# Changing a minibinder against a bacterial ATP-binding protein

The target, a bacterial ATP-binding protein or one domain of it: MAIKADALKKLIEENLIGASIKIEDTMGDGDHYKATIVYAGFAGKSRVEQHKMVYGALGEIMGGALHALSLETRAE

The starting binder: GLSKEQKKAKKLFRRFKRLVKKLPKEERPYKYTRMPYYLYKKYGIDAEYDPESETLEVEMGEEGAKELLKDPGFIEEVL

This is the structural model for those sequences.
């Protein structure tokens, strides 16, 4: 099952209000994505904490349809 | 030092790393994102993959190791 990059972006945007999000379909297959997320809410948080916030925004799709995601998170 | 359970669980992560290295290089980052997600959601265990050093660091106490060892199929679920 595949998820579209636009849908992935919207889901993150709806949960991390004000974040700047870049979604790259790294293999052109609608199945392998790199998400680069710049979000002021990450300030002062460890990389583990930042990634947990993304996991929360994505919810159950992380354990299902979105199995091939890599993350880059920054506060600025 | 580490308990017997923590030592056994560390062997499990060494096995995971070996299996990931058998995958095409392009697939490896996704398994190292998926593993920390599963550890946190299922066991409350904090873990982090550093792509520059290619290391998976797992913060696991004795109780976390005991719980993880009760689920022998865990590695396969992530892969």

All structures and outcomes here are computed, not measured.

## Y30H + D46N

Does Y30H + D46N carry a binding penalty against the starting binder, our initial working design?

Prediction: Yes, a penalty. In the binder's second helix, Y30 hydrogen-bonds to target T26 and rests against target H32, A68, L69 and S70. Binder loop residue D46 touches target V48 and forms a salt bridge with K52. Histidine shrinks the ring and asparagine removes the charge, so either could be responsible. The mutant has no reliable placement and is dropped.

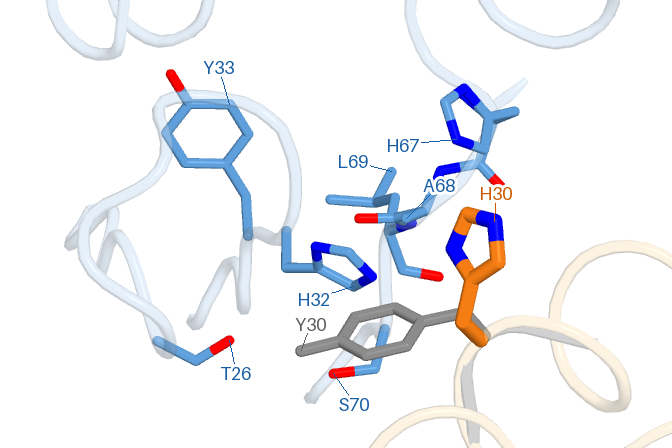
Y30H overlaid on the earlier pose, with the old side chain gray, the new one orange, and target residues including T26, H32 and L69 blue. Each close-up shows one of several predicted models, with close polar atoms joined by dashes; the text goes by what most predictions agree on, which may be fewer bonds.

## Y38A + A47I

Does Y38A + A47I make the binder less effective?

Prediction: Yes, less effective. Binder Y38, in the second helix, only grazes target G63, and binder A47, in the first strand, grazes target V48. Such faint contacts do not explain the loss, and the mutant's position is uncertain. Neither change stays.

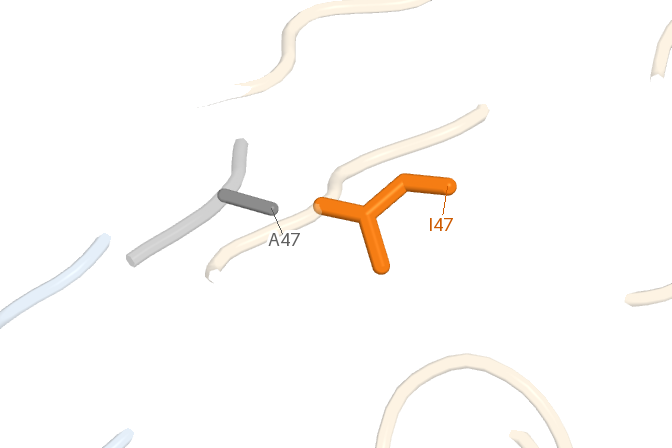
A47I, with no target residue near enough to draw.

## E27R + Y38G

Gain, loss or no change from E27R + Y38G?

Prediction: Loss. Binder E27, in the second helix, touches and hydrogen-bonds to target H32. Arginine reverses its charge, while glycine at 38 removes a ring and tends to destabilize helices. With no dependable pose, the cause remains open, and both changes are discarded.

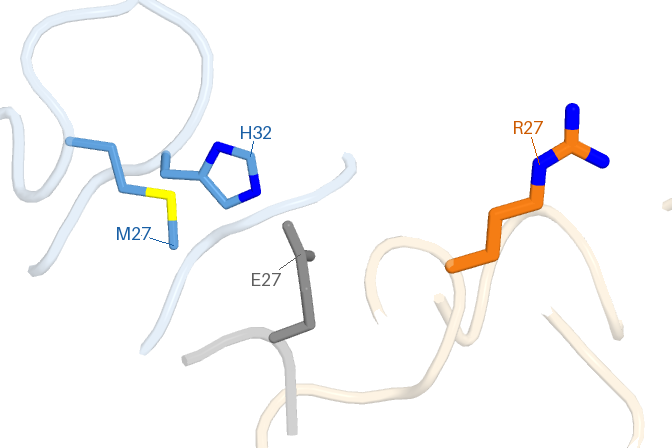
E27R overlaid on the earlier pose, beside target M27 and H32.

## Y30F + P36A + E48M

Does Y30F + P36A + E48M outperform the working design?

Prediction: It does. Binder F30 gives up the hydrogen bond to target T26 but keeps the other ring contacts and adds Y33. In the first strand, binder M48 retains target R47 and V48 and also reaches H51. Binder A36 brushes target Y55 as proline did, but may suit the helix better.

Elsewhere, binder Y40 meets target Y55, the backbone of binder A47 hydrogen-bonds to that tyrosine, and binder D50 forms a salt bridge with target R47. Binder E27 loses its hydrogen bond, and binder T33 and Y37 lose touch with target L71 and G63, respectively. The changes share the credit, and this mutant becomes the working design.

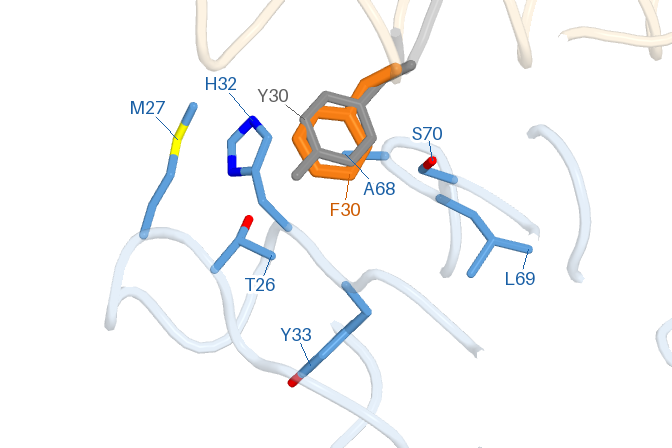
Y30F among target T26, H32, Y33, A68, L69 and S70.

## E26D + Y37R

Is the effect of E26D + Y37R on affinity positive, negative or null?

Prediction: Strongly negative. In the second helix, binder E26 merely skims target M27, whereas binder Y37 lies against target Y55 and M62. A flexible, charged arginine is probably a poor substitute on that aromatic and nonpolar surface, though the mutant cannot be placed reliably. It is rejected.

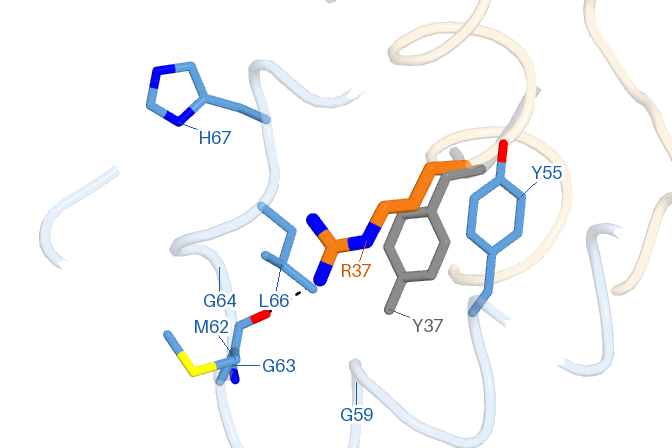
Y37R near target Y55, G59, M62 and G63.

## F30W + M48Q

Does F30W + M48Q do anything to binding?

Prediction: Yes, it weakens it greatly. Tryptophan may be too bulky for the site binder F30 fills beside target H32 and L69. Glutamine brings a polar tip where binder M48 lies along target R47, V48 and H51. No trustworthy pose emerges to separate these ideas, and neither change is kept.

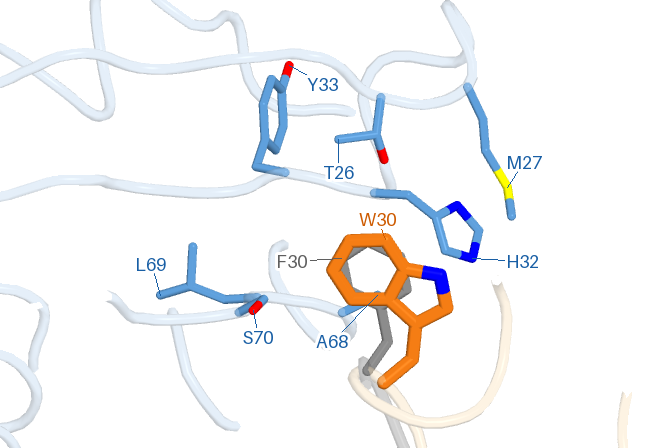
F30W amid target H32, Y33, A68, L69 and S70.

## K41R + P51E

Any binding penalty from K41R + P51E?

Prediction: None; it is a bonus. Binder K41, in the second helix, has no consistent partner, but arginine reaches target G59. In a binder loop, P51E trades contact with target L71 for a salt bridge to target K34. Either new contact could help, and both changes enter the working design.

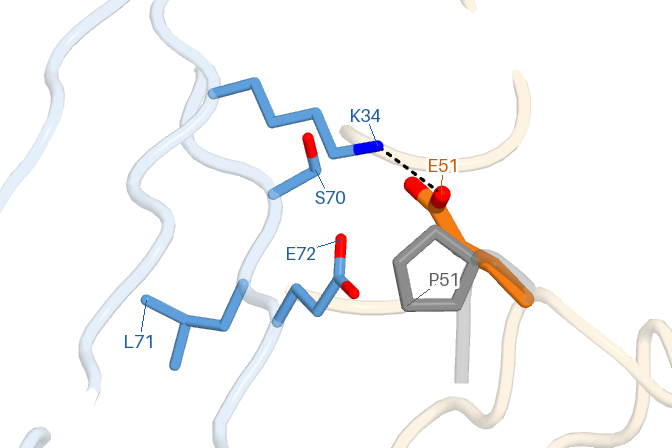
P51E near target K34, S70, L71 and E72.

## E27K + F30Y

Does E27K + F30Y leave the binder less effective?

Prediction: No, about equally effective. Binder E27, hydrogen-bonded to target H32 again in the working design, touches both H32 and M27; lysine keeps only M27. Binder Y30 preserves the ring contacts and restores the bond to target T26. Binder T33 and R41 slip off target S70 and G59, respectively. Gains and losses may cancel, and the working design stands.

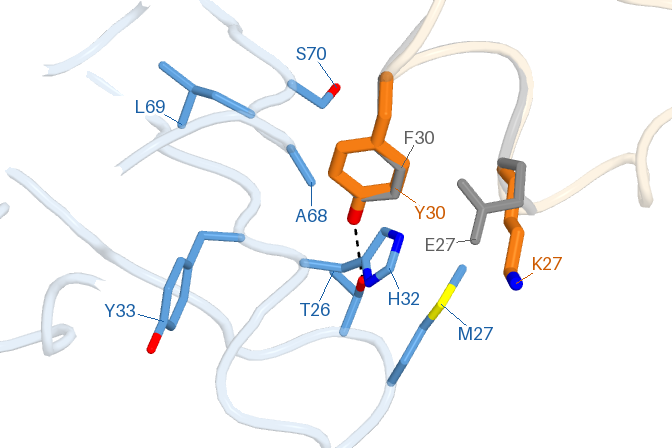
F30Y and E27K with target T26, M27, H32 and L69.

## F30S + A47L

Is F30S + A47L a gain, a loss or no change?

Prediction: A large loss. Serine removes the binder ring that spans target H32, Y33, A68, L69 and S70. Binder A47 bonds to target Y55 through its backbone, so leucine's bulk is unnecessary for that bond and might disturb it. The mutant finds no convincing position and is set aside.

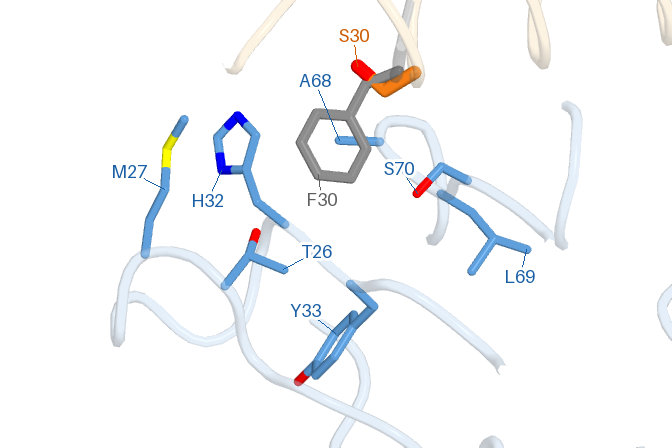
F30S facing target H32, Y33, A68, L69 and S70.

## E27D + M48F

Is it fair to say that E27D + M48F outperforms the working design?

Prediction: No, it underperforms. The shorter binder D27 loses target H32 and only brushes M27. Binder F48 touches target R47, V48 and H51 just as methionine does, and binder R41 leaves target G59. Losing H32 is not a sufficient explanation, since the E27K mutant does so too; the rigid ring at 48 may also fit less well. Neither change stays.

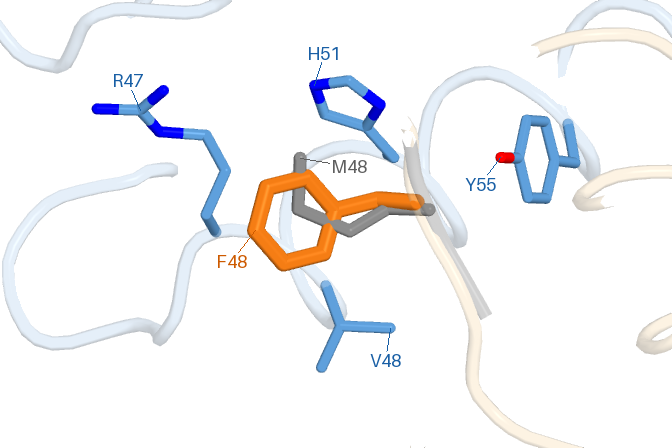
M48F beside target R47, V48, H51 and Y55.

## Y37K + Y40F + D46E

Is the effect of Y37K + Y40F + D46E positive, negative or null?

Prediction: Sharply negative. Binder Y37 now hydrogen-bonds to the backbone of target G59 besides touching Y55 and M62, and lysine removes its ring. Binder Y40, further along the helix against target K52 and Y55, loses only its hydroxyl. D46E lengthens the binder's acid partner for target K52. Position 37 is a plausible culprit, but the pose is unresolved. The mutant is discarded.

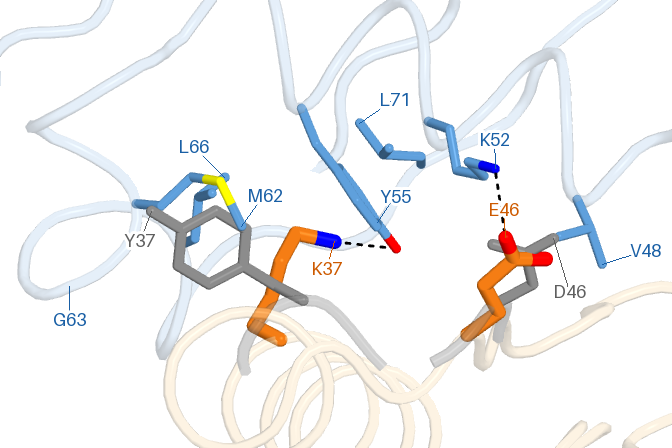
Y37K and D46E with target V48, K52, Y55 and M62.

## F30S

Does F30S by itself do anything to binding?

Prediction: Yes, it weakens it severely. Binder S30 still touches target A68 and L69 but loses H32, Y33 and S70, and binder R41 parts from target G59. This lone change isolates position 30, suggesting that a ring is needed to cover these target strands. F30 stays.

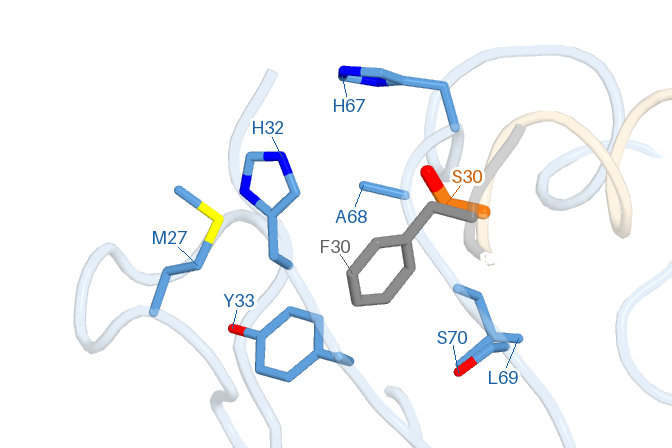
F30S near target H32, Y33, A68, L69 and S70.

## E57M

Is there a binding penalty from E57M?

Prediction: No, there is a bonus. Binder E57, in the second strand, grazes target V48, and methionine makes no lasting target contact. Elsewhere, binder R34 gains a hydrogen bond to the backbone of target M62. The benefit seems indirect, and the local contacts do not explain it. M57 joins the working design.

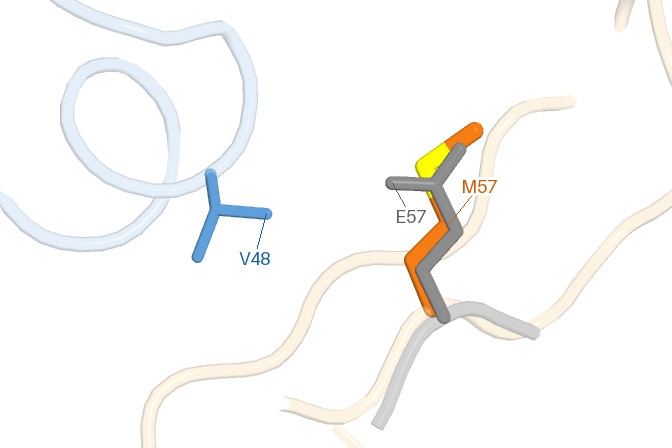
E57M with target V48.

## Y37R + E51R

Does Y37R + E51R render the binder less effective?

Prediction: Yes, far less effective. Binder position 37 again loses the tyrosine that meets target Y55, M62 and G59. Binder E51 now only skims target K34 and S70, but arginine there could be repelled by that lysine. The placement is unreliable, so both explanations are tentative. The mutant is rejected.

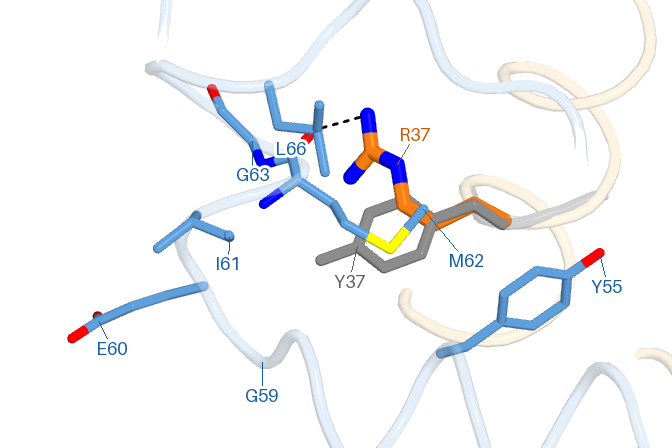
Y37R near target Y55, G59, E60 and M62.

## D46Q + A47I

Gain, loss or no change from D46Q + A47I?

Prediction: A heavy loss. Glutamine lacks the charge behind binder D46's salt bridge to target K52. Isoleucine adds a branched side chain where the binder's backbone bonds to target Y55. Either could unsettle this edge of the interface, but no credible pose shows which. Both are dropped.

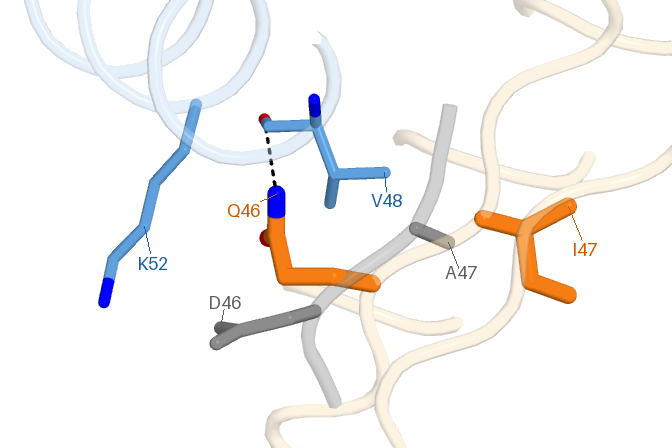
D46Q and A47I beside target V48 and K52.

## E26D + Y40V

Does E26D + Y40V outperform the working design?

Prediction: No, it is on par. Binder D26 still touches target M27, and binder V40 still meets target K52 and Y55. Binder R41 shifts from target G59 to Y55, and binder A47 loses its backbone bond. A ring at 40 appears dispensable, and this tolerance of E26D points to Y37R as the trouble in their earlier pairing. The working design is unchanged.

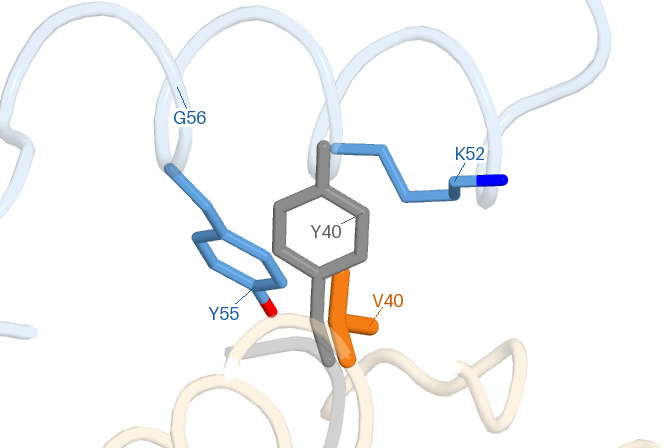
Y40V against target K52, Y55 and G56.

## F16L

Is the effect of F16L on affinity positive, negative or null?

Prediction: Negative. Binder position 16, in the first helix, has no persistent target contact with either side chain. Binder R41 loses target G59, but that also happens in neutral mutants, so the contacts leave the result unexplained. Phenylalanine may support the binder's own fold, and it stays.

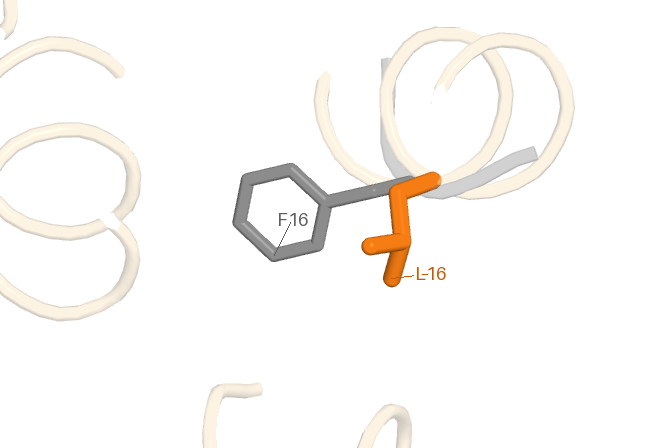
F16L, with no target residue within drawing range.

## E26Y + R34K

Does E26Y + R34K affect binding at all?

Prediction: Yes, it strengthens it. Binder Y26 keeps target M27 and extends to H32. Two turns along the helix, binder K34 rests against target M62 in place of arginine's hydrogen bond to that residue's backbone. Binder T33 also loses its bond to the backbone of target L69. Broader packing may outweigh the lost bonds, though neither change is tested alone. Both enter the working design.

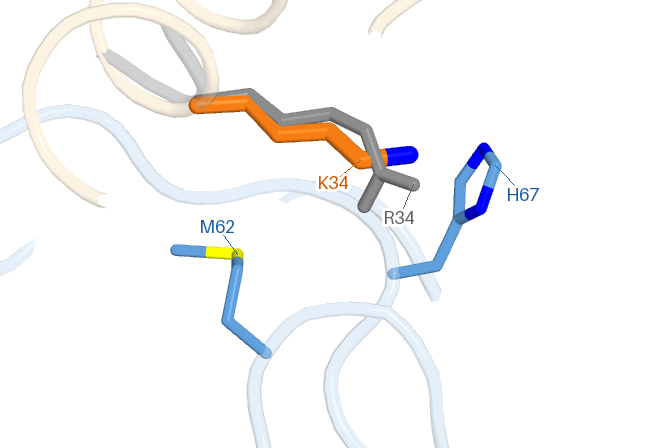
R34K near target M62 and H67.

## K34P + A36R + Y40L

Any binding penalty from K34P + A36R + Y40L?

Prediction: Yes, a steep one. Proline replaces the binder lysine touching target M62 and may kink the second helix. Arginine adds bulk and charge where binder A36 brushes target Y55. Leucine at binder 40, facing target K52 and Y55, seems less suspect because valine is tolerated. The mutant has no dependable pose and is not kept.

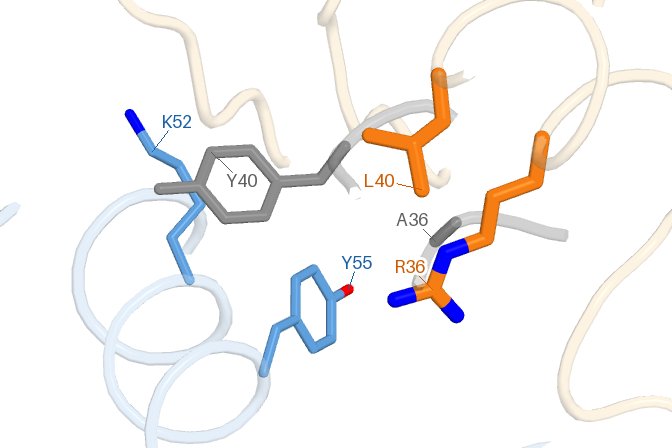
Y40L and A36R overlaid on the earlier pose, beside target K52 and Y55.

## The final design

The best design overall carries E26Y + Y30F + R34K + P36A + K41R + E48M + P51E + E57M. It is predicted to bind far better than the start, with a confidently modelled interface.

Its sequence: GLSKEQKKAKKLFRRFKRLVKKLPKYERPFKYTKMAYYLYRKYGIDAMYDEESETLMVEMGEEGAKELLKDPGFIEEVL

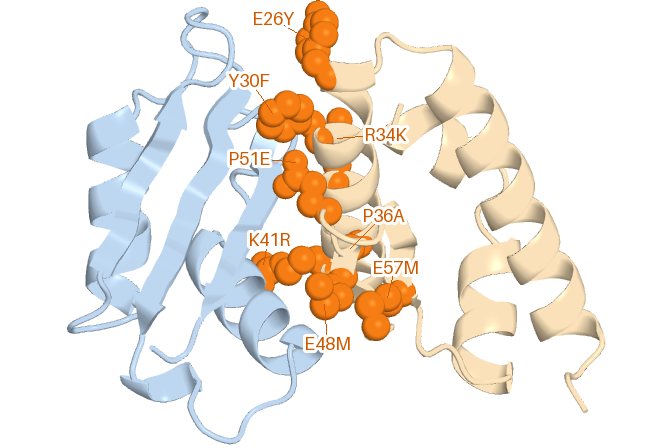
The final complex, with the target pale blue, the binder pale orange and the side chains that differ from the start as orange spheres.

## What this target wants

The predictions favor a binder helix that presents aromatic rings to the target. The clearest case is binder position 30, where phenylalanine or tyrosine covers target H32, A68, L69 and S70. They also favor tyrosine at binder 37, against target Y55 and M62, and at binder 26, against target M27 and H32, although that evidence comes from combined changes. Binder 40 appears to accept a smaller nonpolar side chain.

Along the binder's first strand and adjoining loops, the favored pattern is a small alanine at 47, a flexible methionine at 48, and acids facing the target's positive charges: binder D46 with target K52, D50 with target R47, and E51 with target K34. In the final model, binder R41 also pairs with target E60. Away from direct contact, the predictions prefer binder F16 and M57.

They argue most firmly against serine at binder 30. More tentatively, since these changes never appear alone, they disfavor histidine or tryptophan at 30, a positive charge at 37, replacing D46, enlarging A47, removing the ring at 38, and putting proline in the middle of the contact helix.